The target is the NDUFA2/B8 subunit of NADH:ubiquinone oxidoreductase from Moesziomyces.

Target sequence: MSANALTRAFPKALKEVRLHLCQTGQASAGARKFLESNYKPIKQSNPDVPFLVREASGTPARAFARFERGVEKRVELDGLSSADVEKKIGELLSSSA

Starting minibinder: GEEEEKEKVELVSFFLKDLKYVIRKEASEEEAKILIKELDKLFEKVKKAPSEFTEESFLKLRIRFRPYDPFKGFFRRLIFKQ

Modelled complex:
Amino acid sequence: MSANALTRAFPKALKEVRLHLCQTGQASAGARKFLESNYKPIKQSNPDVPFLVREASGTPARAFARFERGVEKRVELDGLSSADVEKKIGELLSSSA
Amino acid sequence: GEEEEKEKVELVSFFLKDLKYVIRKEASEEEAKILIKELDKLFEKVKKAPSEFTEESFLKLRIRFRPYDPFKGFFRRLIFKQ
């Protein structure tokens, strides 16, 4: 497991992370693999930041980060490898509002 | 073994923390207090006897809290290694 933004303290401005994905579709396979490998370390590093996972049939893989003052950022994850998903989510969670 | 039970307790704690977050957002203040107390008591039991918290127990928990549970299958796969 590489040391990156996912295993460090998130910015205090970060209030919530949501990950949407399809439980079975190939386009979400990278996001699912990312989640299986990284959910535990993320929560171990930042247990007080809600990390919500919403699985729905046919849903394109996406991640949302909500920051203070209602600022929300989104990244598209559909079709990406687990490594690319990890990179994009790390960038999302490390960004400031 | 002990490491598997420790991991189960840790993962259940993560699940319950996020479930309580959703309850606070979506239930009335009075109902949220009741439901959160129920979940806190459940977690104390899981900590005392992790082996008694089975996949069936987790399914019953999810049915009980279904209006607030946004996760489909994820925690079951993670906790019980399906």

All structures and binding outcomes here come from computed predictions, not from measurements.

The first step edits the binder's helix 1 with D18R, and the variant ranks far worse. D18 forms a salt bridge with target K43, hydrogen-bonds to the backbone of target F51 and rests against target L52. With arginine, no reliable binding arrangement emerges. A long, positive side chain probably cannot replace a short acid beside a lysine, so the starting design stays.

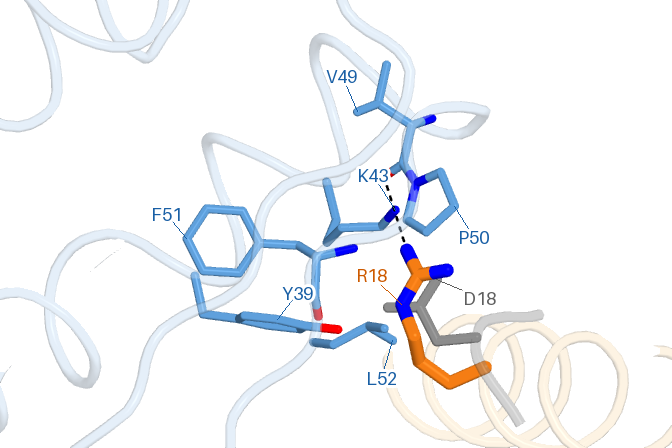
D18R near target K43, F51 and L52, with the old side chain gray, the new one orange and target residues blue. The close-ups each come from a single predicted structure, whose polar contacts are dashed; the discussion ignores those that don't recur across predictions.

Next come E7Q and V22L in helix 1 and F71I in a loop, which together leave predicted affinity about the same. Q7 gives up the salt bridge to target K40, but binder E10 forms one instead, perhaps compensating. L22 still meets target L52, while I71 keeps target V53 and loses L52. The edits are not kept.

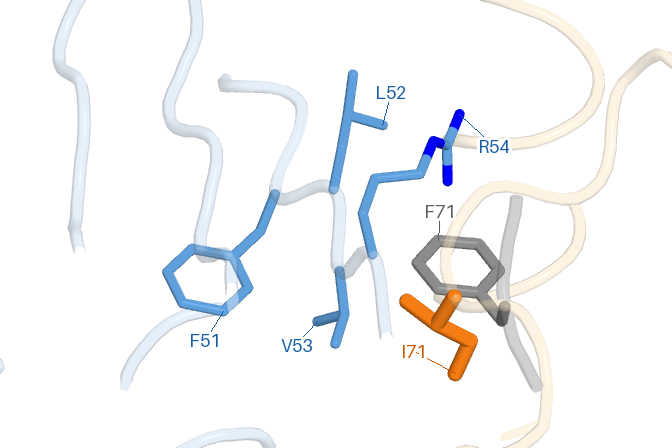
F71I beside target L52 and V53.

E10T with K25L, both in helix 1, brings a large predicted loss. E10 hydrogen-bonds to target Q44, and K25 pairs with target E16. Threonine is shorter than glutamate and leucine has no charge, so both polar links are probably compromised. The variant cannot be placed with confidence, and neither edit can be blamed alone.

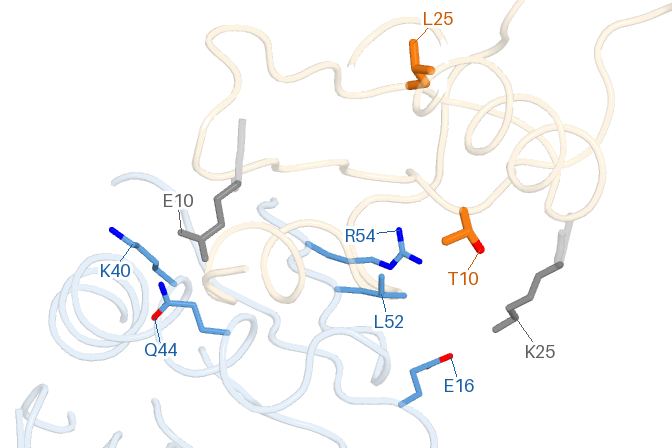
E10T and K25L near target Q44 and E16, with the variant laid onto the earlier design's pose.

F74Y, in helix 4, scores level with the starting design. The ring trades target L35 and Y39 for target Q23, a plausible neighbor for its new hydroxyl, while binder L78 picks up target E36. The exchange appears even, and F74 stays.

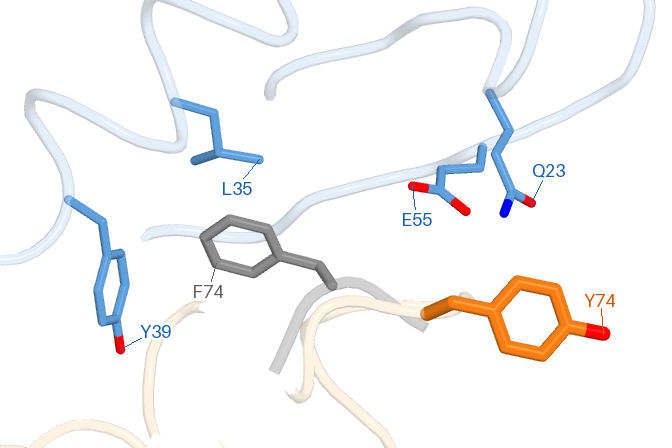
F74Y among target Q23, L35, Y39 and E55.

One position earlier, G73L ranks better. Glycine only grazes target E55, whereas L73 hydrogen-bonds to it through the binder's backbone. Leucine favors helices more than glycine does, so it may steady this end of helix 4 for that bond. This becomes the best design so far.

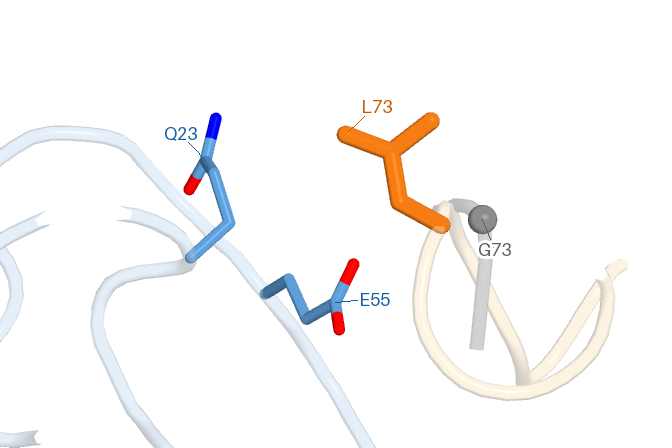
G73L near target Q23 and E55.

In the preceding loop, D69G with P70G gives a predicted gain. D69 has no lasting contact with the target, but P70 lies against target L52 and makes a backbone-to-backbone hydrogen bond with target V53. Neither glycine holds a contact, so the contacts do not explain the gain, though a more flexible loop might let neighboring residues settle. Both edits are carried forward.

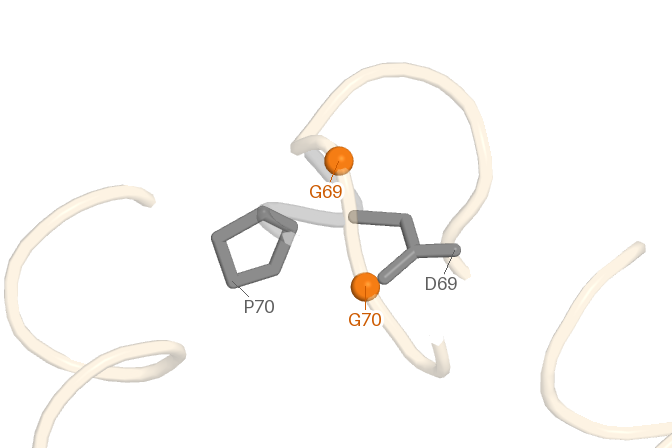
D69G and P70G, with the old binder laid onto the new pose and no target residue close enough to draw.

F14L in helix 1 and L78D in helix 4 together score far below the best design so far. F14 spans target Y39, K43 and Q44, while leucine reaches only K43. D78 loses the leucine's contact with target Y39. The binder shifts, and its residues 72 to 74 lose their links to target E55. Stripping nonpolar cover from Y39 on both helices may be the cause.

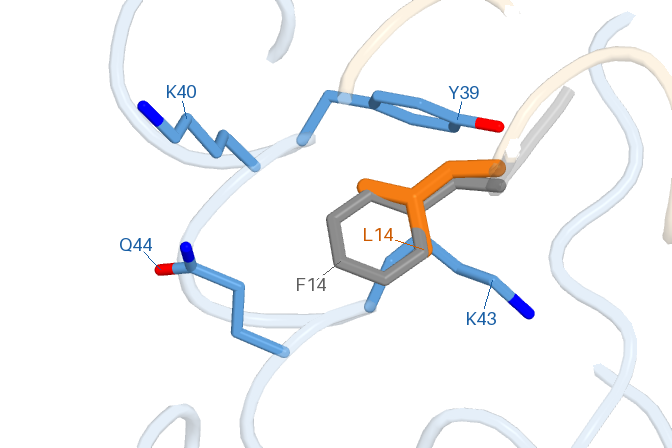
F14L near target Y39, K43 and Q44.

The calculation strongly disfavors the helix 1 trio K17V, D18L and Y21R, and finds no dependable pose for it. The original residues supply salt bridges to target D48 and K43, hydrogen bonds to target F51, E16 and R66, and packing on target P50 and L52. Valine and leucine cannot form those polar links, and arginine might be repelled by R66. The individual costs are unknown, but this is another large loss involving binder D18.

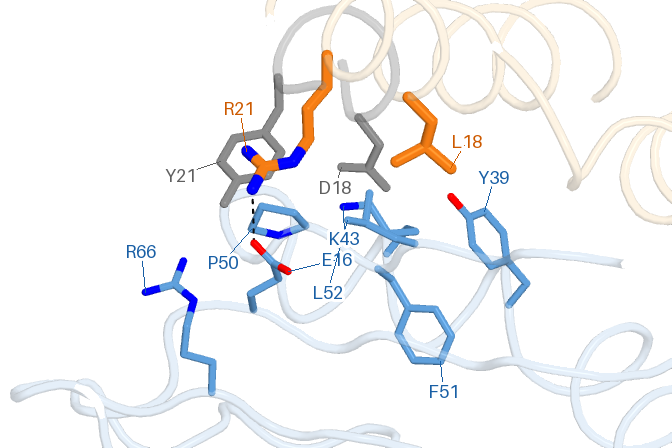
D18L and Y21R near target E16, K43, P50, L52 and R66.

The next step combines L59E in helix 3 with F74I and R77K in helix 4, and the ranking hardly moves. Position 59 stays clear of the target. I74 trades target Y39 for E36 but retains target L35 and a backbone hydrogen bond to target E55. K77 preserves the arginine's salt bridge to E36, suggesting that either positive residue serves. None is adopted.

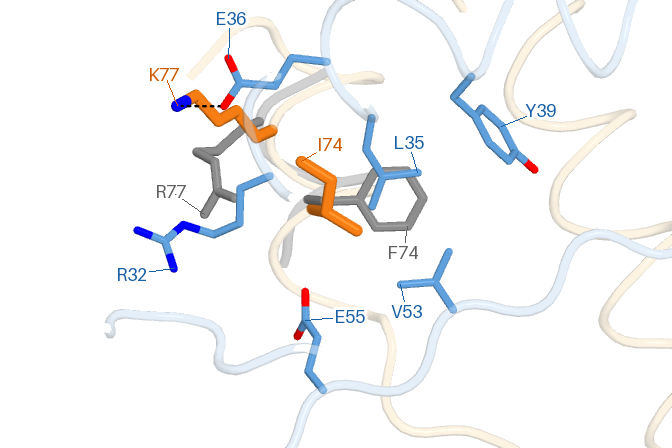
F74I and R77K near target R32, L35, E36 and E55.

E10D with L73Y also makes no clear difference and is set aside. The shorter D10 loses target Q44, while Y73 keeps the backbone bond to target E55 and adds packing on E55 and target Q23. Either the changes offset each other, or the bond to Q44 matters little.

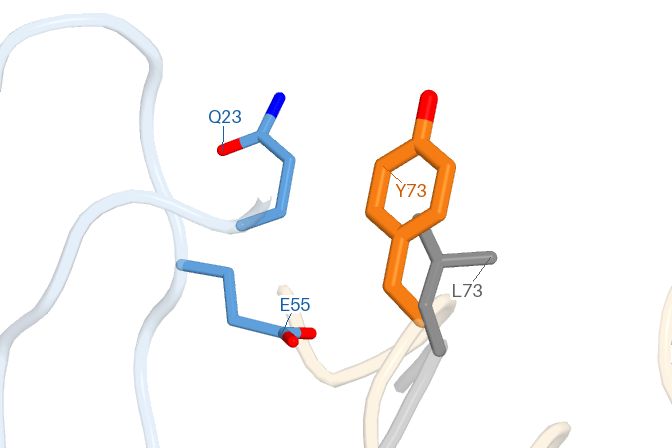
L73Y beside target Q23 and E55.

With F74Q, predicted affinity is essentially unchanged. Glutamine leaves target Y39 but lies against target R32 and L35 and keeps the backbone bond to target E55. Binder R62 also gains a salt bridge to E55. An aromatic ring seems unnecessary here, though F74 remains in the best design so far.

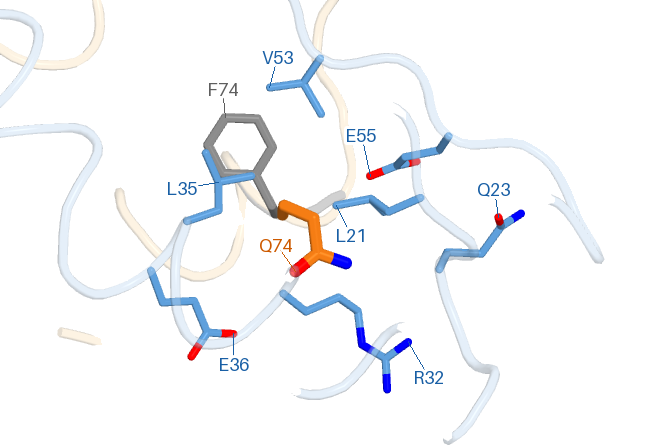
F74Q among target R32, L35 and E55.

F15P in helix 1 with R77V in helix 4 ranks worse. P15 touches target Y39 more than F15 does, but binder L11 loses that contact, and proline tends to distort helices. V77 still touches target E36 but cannot form a salt bridge with it. Either edit could account for the loss.

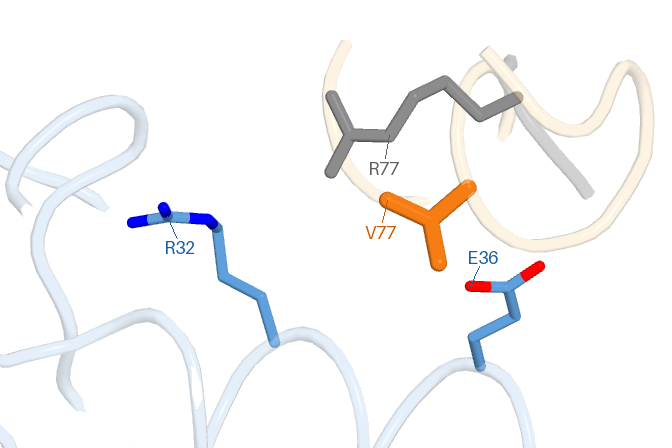
R77V near target R32 and E36.

F74R lowers predicted affinity. Arginine adds salt bridges to target E36 and E55 and a hydrogen bond to the backbone of target Q23, but it leaves target Y39 and brings positive charge close to target R32. Since glutamine also leaves Y39 without penalty, the charge is the likelier problem. Extra salt bridges do not guarantee a better ranking.

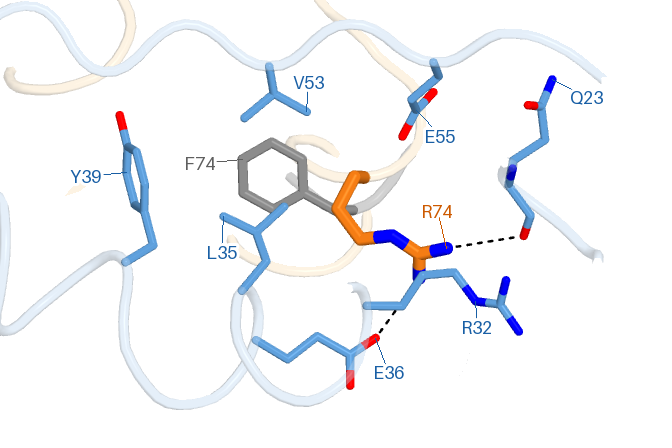
F74R among target Q23, R32, E36 and E55.

Next door in helix 4, F75Q is favored by the calculation. The phenylalanine lies against target Y39, while glutamine makes no persistent contact. Binder F15 now packs on Y39 instead, so removing one ring may make room for another. The edit joins the best design so far.

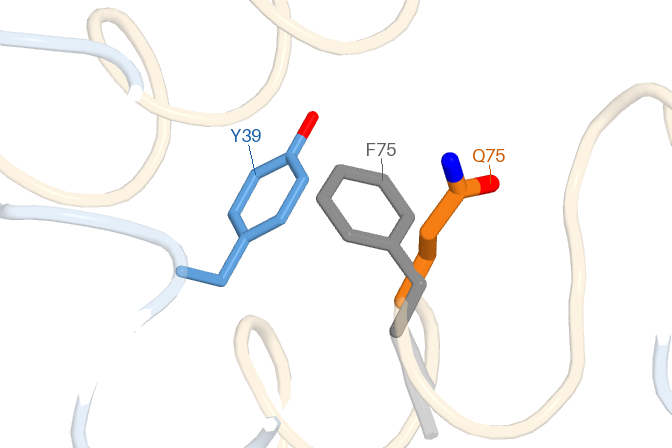
F75Q near target Y39.

E7D, F14Y and F15I, all in helix 1, together score above that design. D7 keeps the salt bridge to target K40 with less packing. Y14 holds target K43 and Q44 but leaves target Y39, which I15 only brushes. Binder Q75 now packs on Y39 and hydrogen-bonds to it, and binder K72 bonds to the backbone of target V53. These new bonds may explain the gain, which belongs to the edits as a group. All three are kept.

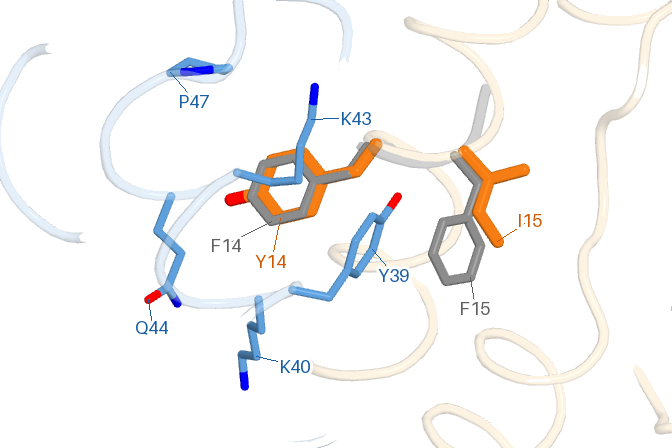
F14Y and F15I near target Y39, K40, K43 and Q44.

In helix 4, F74M with R77A produces a predicted loss. Methionine keeps target L35 and the backbone bond to target E55 but loses target Y39 and V53. Alanine gives up the salt bridge to target E36, and binder K72 loses its bond to V53. Given the earlier tolerance at position 74, the missing charge at 77 is a plausible cause, though it is not tested alone.

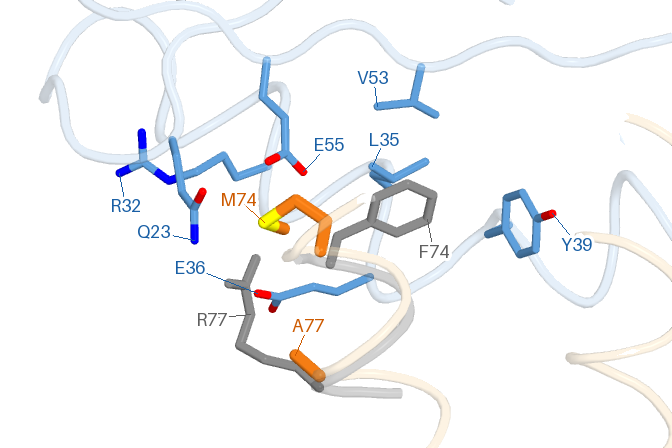
F74M and R77A near target L35, E36, Y39 and V53.

L78Y, also in helix 4, is disfavored. Tyrosine retains the leucine's contacts with target E36 and Y39, adds target K40, and hydrogen-bonds to the backbone of E36 and K40. These added contacts do not explain the lower ranking; the ring may simply be too bulky. L78 stays.

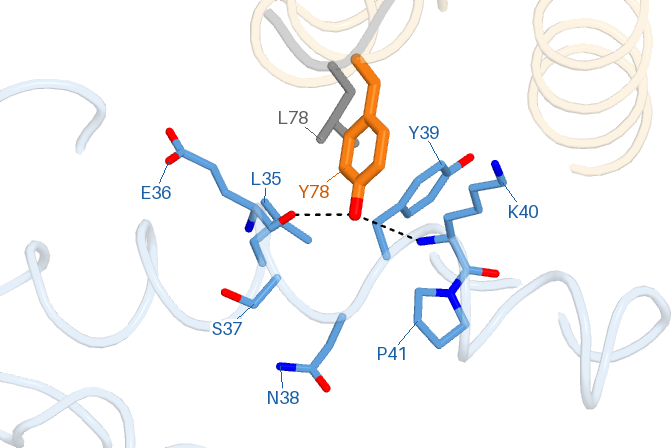
L78Y beside target E36, Y39 and K40.

The best design overall carries E7D, F14Y, F15I, D69G, P70G, G73L and F75Q. It ranks far better than the start, and its interface is predicted with confidence.

Final sequence: GEEEEKDKVELVSYILKDLKYVIRKEASEEEAKILIKELDKLFEKVKKAPSEFTEESFLKLRIRFRPYGGFKLFQRRLIFKQ

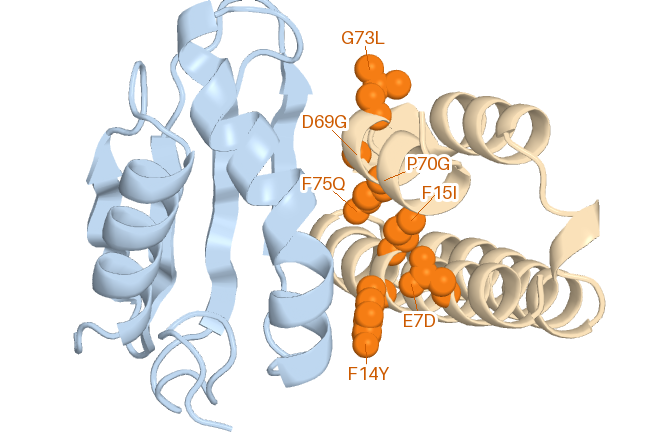
The final complex, with the target pale blue, the binder pale orange and side chains that differ from the start as orange spheres.

Against this target, the predictions favor a binder whose helix 1 matches a row of charges. The clearest case is an acid at binder position 18, facing target K43 and the F51 backbone. The best design also sets acids at 7 and 10 against target K40, and lysines at 17 and 25 against target D48 and E16. Binder Y21 combines packing on target P50 and L52 with hydrogen bonds to target E16 and R66. An aromatic residue at binder 14 appears to suit target K43 and Q44, although these positions, apart from 18, are only edited in groups.

Around helix 4, the calculation favors glycines at binder 69 and 70, leucine over glycine at 73, and backbone bonds from 73 and 74 to target E55. Position 74 accepts several uncharged side chains. Glutamine at 75 and leucine at 78 suit target Y39, and arginine or lysine at 77 suits target E36. The predictions argue against arginine at binder 18 or 74 and tyrosine at 78. Less directly, they also discourage proline at 15, an acid at 78, an uncharged residue at 77, and removing several of helix 1's polar contacts at once.